Nanobody design review: RNA signal recognition particle from Hyphomicrobiales

Target, RNA signal recognition particle (possibly a single domain): MFISGWVVPVPTDKREEFKKWAEVSVAFFKENGAIDAVNGWGDYVPDGQLTSLPMAVKLQPGETVVFGWIVWPDKETNDRTMQAMMVDPRFGPEQNPMPADGKRIIFGGFSLLNRM

Starting nanobody, numbered sequentially along the chain: EVKLVESGGGLVQPGGSLRLSCAASGSDLSFYIEGWYRQTPGKQRDLVADIFSDGKINYGDSVKGRFTISRDNTKNTVYLQMNSLKPEDTAVYYCYGLDYSFSPYWGQGTQVTVSS

In silico complex, binder last:
Amino acid sequence: MFISGWVVPVPTDKREEFKKWAEVSVAFFKENGAIDAVNGWGDYVPDGQLTSLPMAVKLQPGETVVFGWIVWPDKETNDRTMQAMMVDPRFGPEQNPMPADGKRIIFGGFSLLNRM
Amino acid sequence: EVKLVESGGGLVQPGGSLRLSCAASGSDLSFYIEGWYRQTPGKQRDLVADIFSDGKINYGDSVKGRFTISRDNTKNTVYLQMNSLKPEDTAVYYCYGLDYSFSPYWGQGTQVTVSS
Repeated sequence: MFISGWVVPVPTDKREEFKKWAEVSVAFFKENGAIDAVNGWGDYVPDGQLTSLPMAVKLQPGETVVFGWIVWPDKETNDRTMQAMMVDPRFGPEQNPMPADGKRIIFGGFSLLNRM
Repeated sequence: EVKLVESGGGLVQPGGSLRLSCAASGSDLSFYIEGWYRQTPGKQRDLVADIFSDGKINYGDSVKGRFTISRDNTKNTVYLQMNSLKPEDTAVYYCYGLDYSFSPYWGQGTQVTVSS
């Protein structure tokens, strides 16, 4: 299995906009073979001293940390799904902009170590 | 504002070569996927080649072995080297990118015409 993960700073007053934005992409991921796809709205996210999630995304006043991931059967399914996104009308120009600063998103792909 | 600008299209005889360039300008935006689609009138865009941020490269079946995609990160530019061109390669070639917020970017397109 393969995991895609992200952390993104979102304006706190745009929680519902972000939820609606995310539902479009989550539905698409599930249609294309994602095992699971989640976004978590920050509830208890420590500010840290040496490092933290807020530091990593340069969280600003009035923003909330969102943490999310997608579980895929394999990396090939993730890759095909992201390619298919380019030509899906739900993601055409001006159709579904993220209500947050996309330049501060951090993103990675991970090989599954364990699943319990 | 991020813009993708293609160059290098033109008229070429069968068996000839062209090199397309796609430059990204406007900001320091990171792309998950960058690549090329092509379109003939009345048809959907077809994947020609793309490159993922982890270095994975994909080619469409009809161009494999003849086309080579590459990226120069210092120039923020993606290249498509097209060798052994055939009349069926005649199309408008579109540069594209997908960022980590799932926003698609498309260039304006450059015409490639292969005829004797």

All structures and binding effects here were computed, not measured.

Trial 1 combined p.Asp54Ser in CDR2 with p.Tyr100Phe and p.Phe102Pro in CDR3. Asp54 had formed a salt bridge with target Lys75, Tyr100 had touched target Ile105 and Phe107, and Phe102 had lain against target Trp21, Ser25, Phe29, Met82 and Met85. Swapped into the starting design, the mutations greatly impaired predicted binding. The pose shifted, the salt bridge disappeared and Pro102 reached neither methionine. Either loss could have contributed.

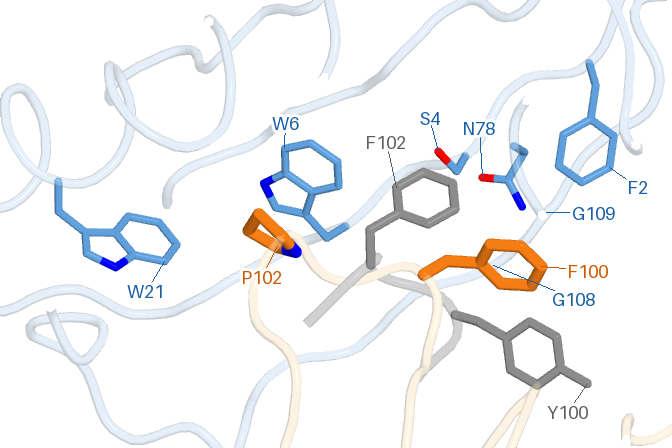
Mutations p.Phe102Pro and p.Tyr100Phe near target Trp6, Trp21 and Gly108, with the old binder laid onto the new pose (old side chains gray, new orange, target residues blue). Here and below, any dashes link polar atoms that lie close in one sampled model; a bond that most other predictions lack is treated as absent in the text.

Trial 2 paired p.Ile33Leu in CDR1 with p.Asp99Ser in CDR3. Ile33 had contacted target Met82 and Gln83, while Asp99 had no stable partner. Modelling suggested essentially unchanged binding, and neither was kept. Leu33 retained only Gln83 and Ser99 stayed free, so the Met82 contact seemed dispensable.

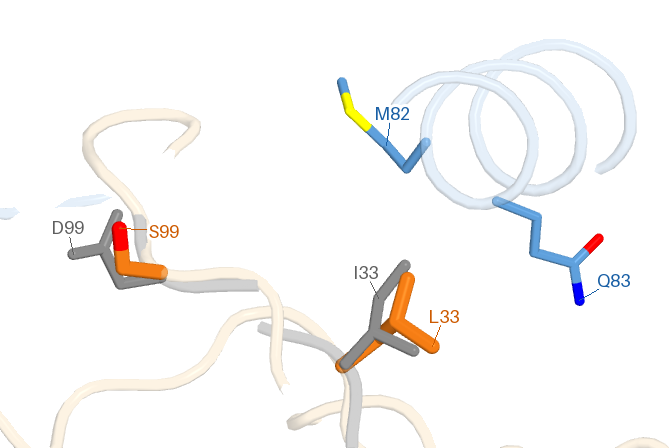
Mutations p.Ile33Leu and p.Asp99Ser with target Met82 and Gln83.

Trial 3 combined p.Ile33Leu and p.Tyr100Phe with p.Glu34Met, at a CDR1 position without steady target contact. The set was predicted to make the binder more potent, and became the current lead. Leu33 touched target Gln83, Phe100 touched target Phe107, and Met34 remained off the interface. Shedding a hydroxyl beside nonpolar residues, or a charge near the interface, may have helped, but neither was isolated.

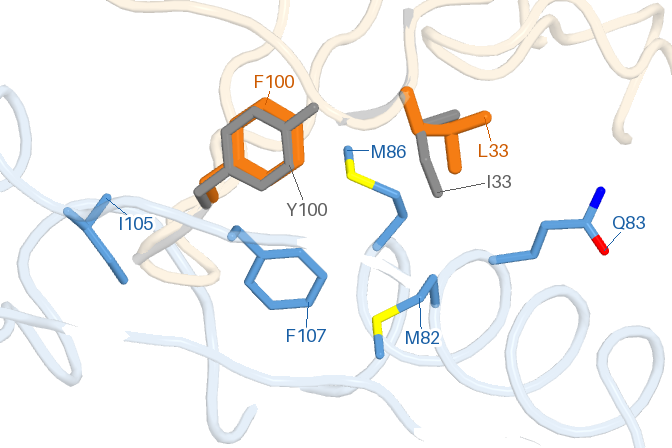
Mutations p.Ile33Leu and p.Tyr100Phe near target Met82, Gln83, Ile105 and Phe107.

Trial 4 introduced p.Tyr32Ile in CDR1 and p.Asn58Thr in CDR2. Tyr32 had hydrogen-bonded to target Asn78 and rested on target Met82 and Phe107; Asn58 had only grazed target Gln83. Added to the current lead, the pair boosted predicted binding and was carried forward. Ile32 gave up the hydrogen bond but kept both nonpolar contacts, Thr58 hydrogen-bonded to Gln83, and Phe100 reached target Ile105 and Ile106. The new bond and the broader packing were both plausible causes.

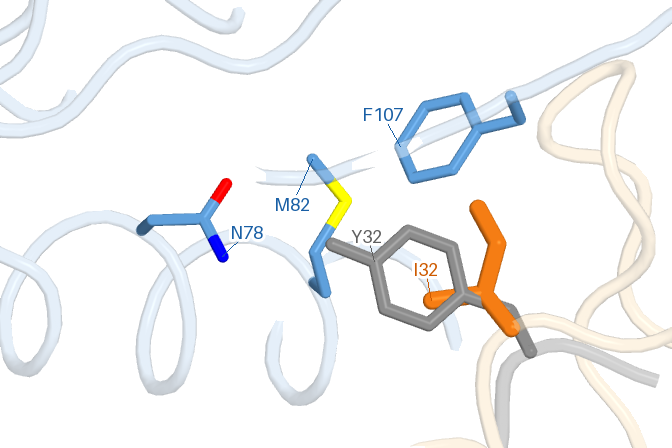
Mutation p.Tyr32Ile with target Asn78, Met82 and Phe107.

Trial 5 tested p.Leu29Ile in CDR1 with p.Asp99Ser and p.Ser103Asn in CDR3. Leu29 had touched target Gly102 and Lys103, Ser103 had touched target Pro93, and Asp99 had been free. Computation suggested binding about equal to that of the current lead, which stayed. Each replacement kept its predecessor's contacts, consistent with tolerant positions.

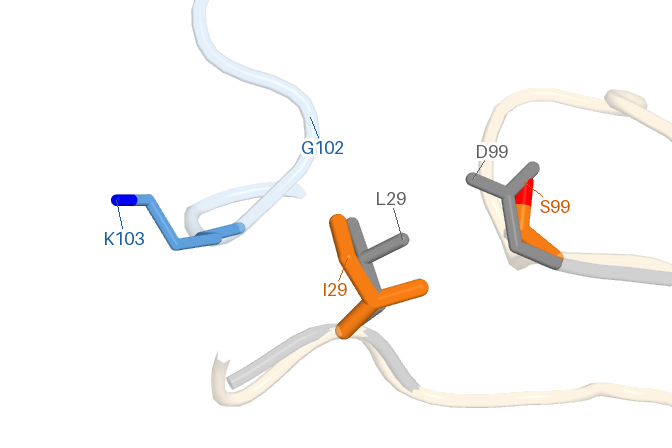
Mutations p.Leu29Ile and p.Asp99Ser with target Gly102 and Lys103.

Trial 6 made p.Ser101Phe and p.Tyr105Phe in CDR3, where Ser101 had met target Met98 and Tyr105 had met target Pro93. The pair was predicted to leave the binder less potent and was dropped. Phe101 reached target Trp6, Val8, Phe18, Trp21, Met98 and Ile105, while Phe105 lost Pro93. The added contacts did not explain the result, though the large ring may have crowded its site.

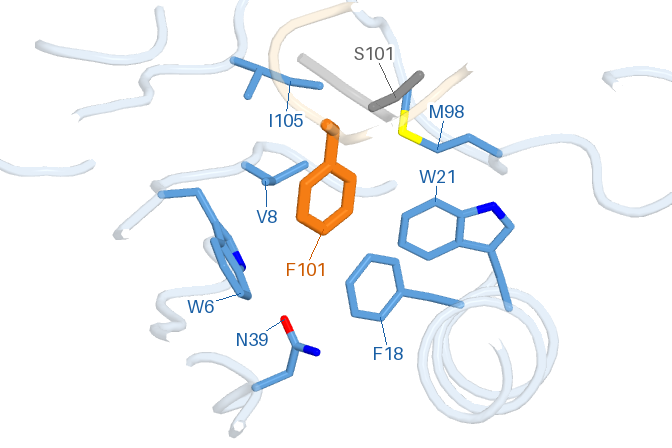
Mutation p.Ser101Phe among target Trp6, Phe18, Trp21 and Met98.

Trial 7 brought p.Leu29Phe and p.Ile32Lys into CDR1. Leu29 had bordered target Gly102 and Lys103, and Ile32 had covered target Met82 and Phe107. In the current lead, these mutations impaired computed binding and were discarded. Phe29 kept only Lys103, and Phe100 lost target Ile105 and Ile106, although Asp28 gained a salt bridge to Lys103. Lys32 retained both neighbours, probably placing a charge where a hydrocarbon fitted better.

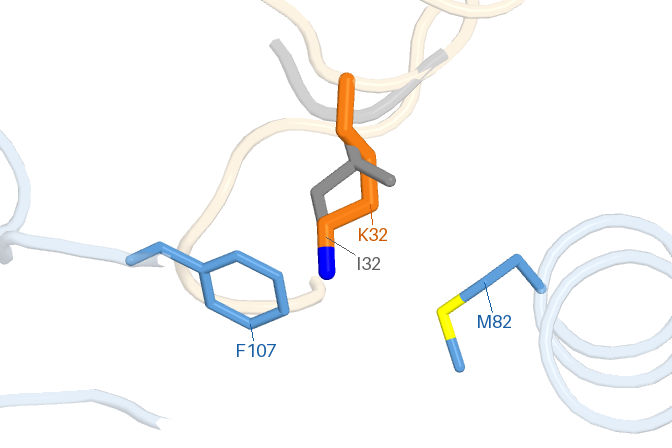
Mutation p.Ile32Lys against target Met82 and Phe107.

Trial 8 combined p.Leu33Ser, p.Ser101Trp and p.Phe102Val. Leu33 had touched target Gln83, Ser101 target Met98, and Phe102 target Trp6, Phe29, Met82, Met85 and Phe107. Modelling suggested far poorer binding, and the current lead stood. The binder could not be placed reliably, so its contacts were unknown. Enlarging residue 101 while shrinking residue 102 may have spoiled the fit of CDR3.

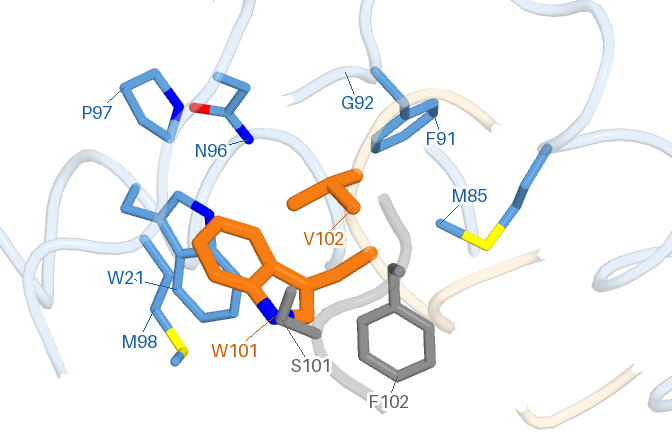
Mutations p.Ser101Trp and p.Phe102Val near target Trp21, Met85 and Met98, with the variant laid onto the earlier pose.

Trial 9 paired p.Tyr96Phe and p.Ser101Asp, at CDR3 positions touching target Met86 and Met98 respectively. The variant was expected to be less potent than the current lead and was set aside. Both contacts survived, but Ile32 lost target Phe107 and Phe100 lost target Ile106. A carboxylate would be costly to strip of water beside Met98, making Asp101 the likelier cause.

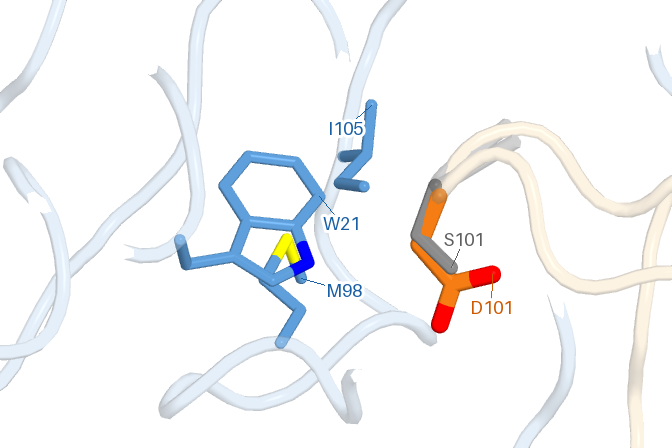
Mutation p.Ser101Asp near target Trp21, Met98 and Ile105.

Trial 10 tested p.Phe52Leu and p.Phe100Leu. Phe52, in CDR2, had spanned target Asp79, Met82 and Gln83, and Phe100 had spanned target Ile105, Ile106 and Phe107. Swapped in, the leucines weakened predicted binding and were not kept. Leu52 held only Asp79 and Leu100 lost Ile106, suggesting that smaller side chains covered these surfaces less well.

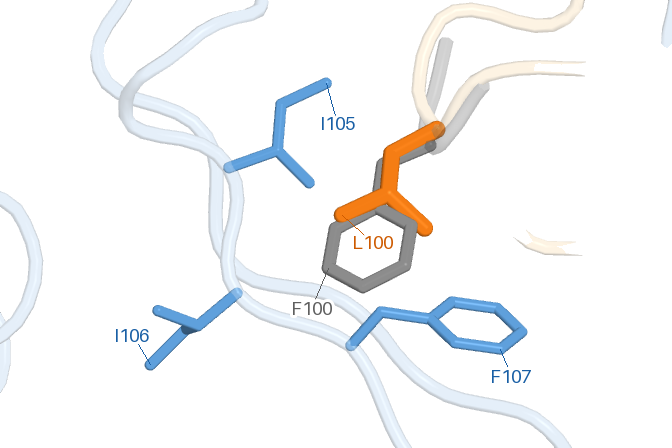
Mutation p.Phe100Leu with target Ile105, Ile106 and Phe107.

Trial 11 changed the same two rings with p.Phe52Tyr and p.Phe100Tyr. Computation suggested much poorer binding, so both phenylalanines stayed. Tyr52 hydrogen-bonded to the backbone of target Asp79 but lost target Met82 and Gln83, and Tyr100 lost target Ile106. Accommodating the hydroxyls may have drawn the rings away from their packing partners.

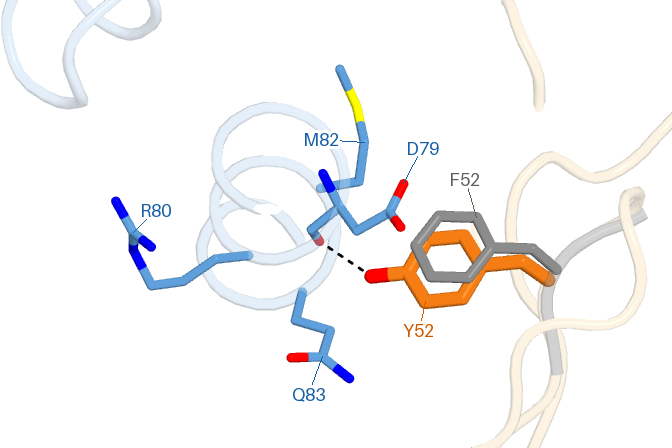
Mutation p.Phe52Tyr with target Asp79, Met82 and Gln83.

Trial 12 made p.Asp28Gly and p.Leu29Ile in CDR1. Both original residues had touched target Lys103, and Leu29 also target Gly102. The binder was predicted to be about as potent as the current lead, which was retained. Gly28 only brushed Lys103 and Ile29 lost Gly102, implying that this patch contributed little.

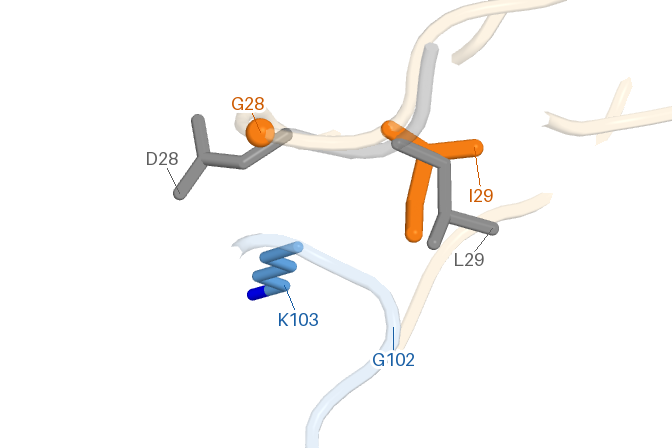
Mutations p.Leu29Ile and p.Asp28Gly with target Gly102 and Lys103.

Trial 13 combined p.Leu33Gly, p.Asp54Glu and p.Phe100Tyr. Leu33 had contacted target Gln83, Asp54 had paired with target Lys75, and Phe100 had covered target Ile105 to Phe107. Placed in the current lead, the set sharply impaired modelled binding and was dropped. Glu54 preserved the salt bridge, but Gly33 lost contact, Tyr100 kept only Phe107, and Thr58 lost its hydrogen bond to Gln83. Weaker packing at both sites was a plausible cause.

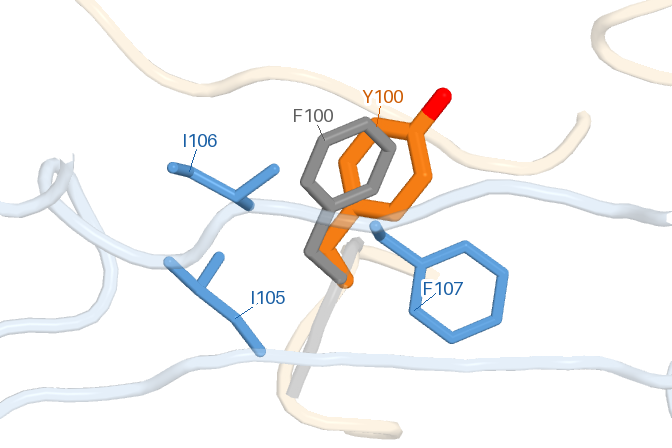
Mutation p.Phe100Tyr with target Ile105, Ile106 and Phe107.

Trial 14 paired p.Lys56Arg in CDR2 with p.Leu98Val in CDR3. Lys56 had formed a salt bridge with target Asp79 while lying near target Lys75, and Leu98 had rested on target Met82 and Met85. Modelling suggested poorer binding, and neither was adopted. Arg56 kept the bridge but pressed against the like-charged Lys75, while Val98 reached only target Met86. Repulsion, shorter reach or both may have been responsible.

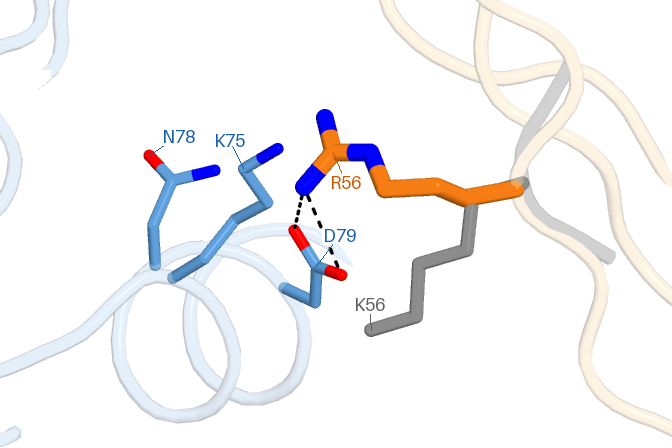
Mutation p.Lys56Arg with target Lys75, Asn78 and Asp79.

Trial 15 introduced p.Tyr96Thr and p.Ser101Ala, where the old residues had touched target Met86 and Met98 respectively. The pair was predicted to make the binder more potent, and became the current lead. The contacts were unchanged and offered no explanation. Small, nonpolar alanine may have suited a site where bulky or charged residues had accompanied setbacks, but Thr96 could equally have contributed.

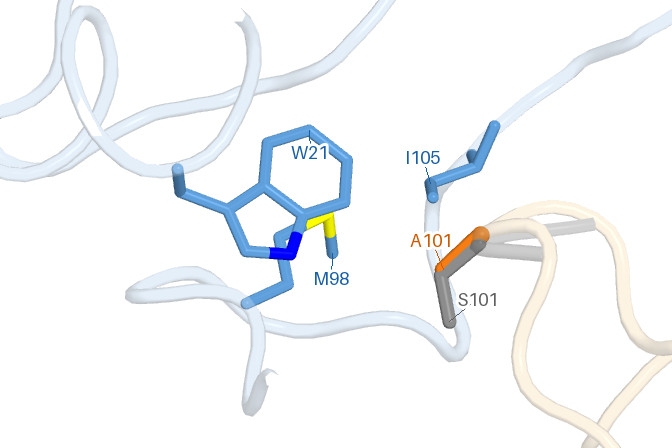
Mutation p.Ser101Ala near target Trp21, Met98 and Ile105.

Trial 16 combined p.Ile32Phe, p.Phe52Arg and p.Pro104Asp. Ile32 had touched target Met82 and Phe107, Phe52 target Asp79, Met82 and Gln83, and Pro104, in CDR3, target Met86, Phe91 and Gly92. Swapped into the current lead, they severely impaired predicted binding and were discarded. No dependable pose emerged. Putting charges at two packing positions was a likely, though unisolated, cause.

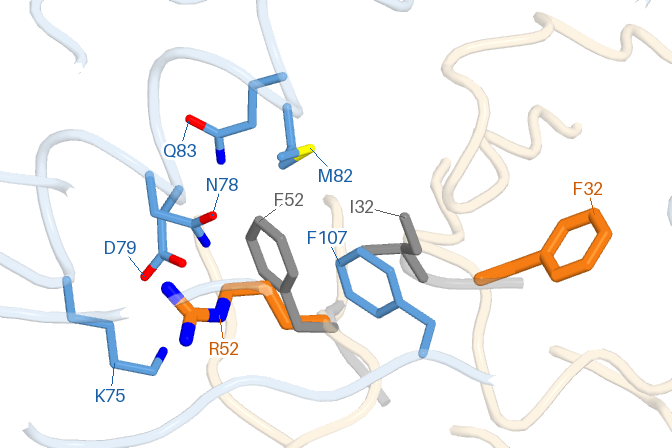
Mutations p.Phe52Arg and p.Ile32Phe near target Asp79, Met82 and Phe107, with the variant laid onto the earlier pose.

Trial 17 tested p.Phe52Thr, p.Asp54Arg and p.Phe102Gly. Phe52 had lain along the target helix at Asp79 to Gln83, Asp54 had paired with target Lys75, and Phe102 had sat among target Trp6, Phe29, Met82, Met85 and Phe107. Computation suggested far poorer binding, leaving the current lead in place. Thr52 and Gly102 made only glancing contacts, and Arg54 took over the Asp79 salt bridge from Lys56. Removing both rings probably left important surfaces uncovered.

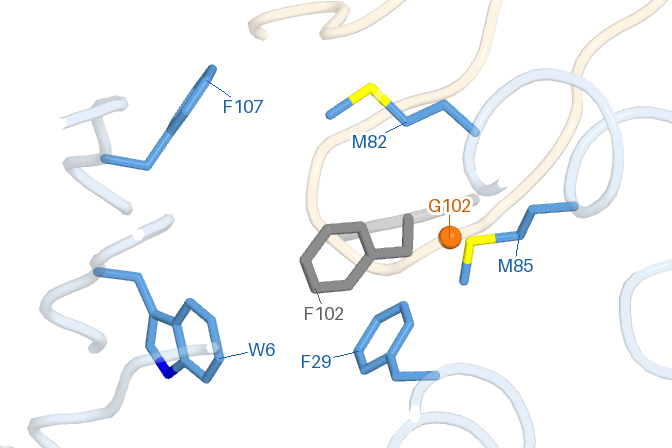
Mutation p.Phe102Gly among target Trp6, Phe29, Met82, Met85 and Phe107.

Trial 18 paired p.Pro104Trp and p.Tyr105Met. Pro104 had contacted target Met86, Phe91 and Gly92, and Tyr105 target Pro93. The variant was expected to be roughly as potent as the current lead and was not adopted. Trp104 kept proline's partners, added Pro93 and hydrogen-bonded to the backbone of target Asp88 and Phe91, while Met105 merely skimmed Met86. Gains and losses may have cancelled.

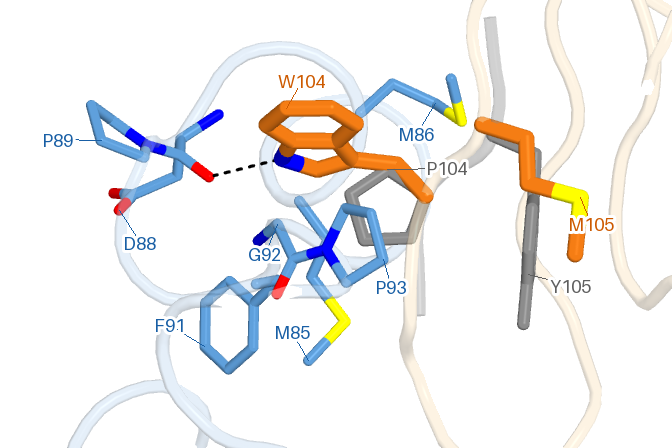
Mutations p.Pro104Trp and p.Tyr105Met near target Met86, Asp88, Phe91 and Pro93.

The best design came from trial 15 and carried p.Tyr32Ile, p.Ile33Leu, p.Glu34Met, p.Asn58Thr, p.Tyr96Thr, p.Tyr100Phe and p.Ser101Ala. It was predicted to bind far better than the start, with a confidently modelled interface.

Final sequence: EVKLVESGGGLVQPGGSLRLSCAASGSDLSFILMGWYRQTPGKQRDLVADIFSDGKITYGDSVKGRFTISRDNTKNTVYLQMNSLKPEDTAVYYCTGLDFAFSPYWGQGTQVTVSS

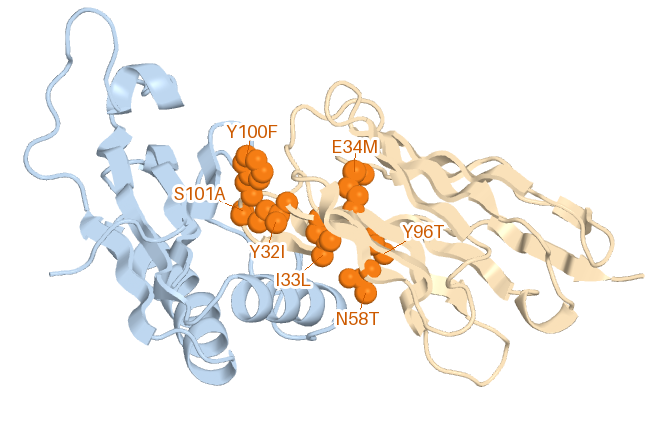
The whole final complex, with the target pale blue, the binder pale orange and side chains differing from the start as orange spheres.

The predictions favored a largely nonpolar interface around target Met82, Met85, Met86 and Phe107, although mutations were always tested in groups. On the binder, they favored phenylalanine at 52 against the helix, at 100 against the Ile105 to Phe107 strand, and at 102 between target Trp6, Phe29 and the methionines. Every variant that replaced one of these phenylalanines was predicted to bind worse. Aliphatic side chains suited binder positions 32, 33 and 98, as did alanine at 101 together with threonine at 96.

The favored polar contacts were an acid at binder position 54 for target Lys75, Lys56 for target Asp79, and Asp50 and Thr58 for target Gln83. Binder positions 28, 29, 99 and 103 appeared tolerant of the modest changes tried. The predictions argued against charge at 32, 52, 101 or 104, bulk at 101, hydroxyls on the rings at 52 and 100, and shrinking 33 or 102. Extra contacts alone were no guide to better predicted binding.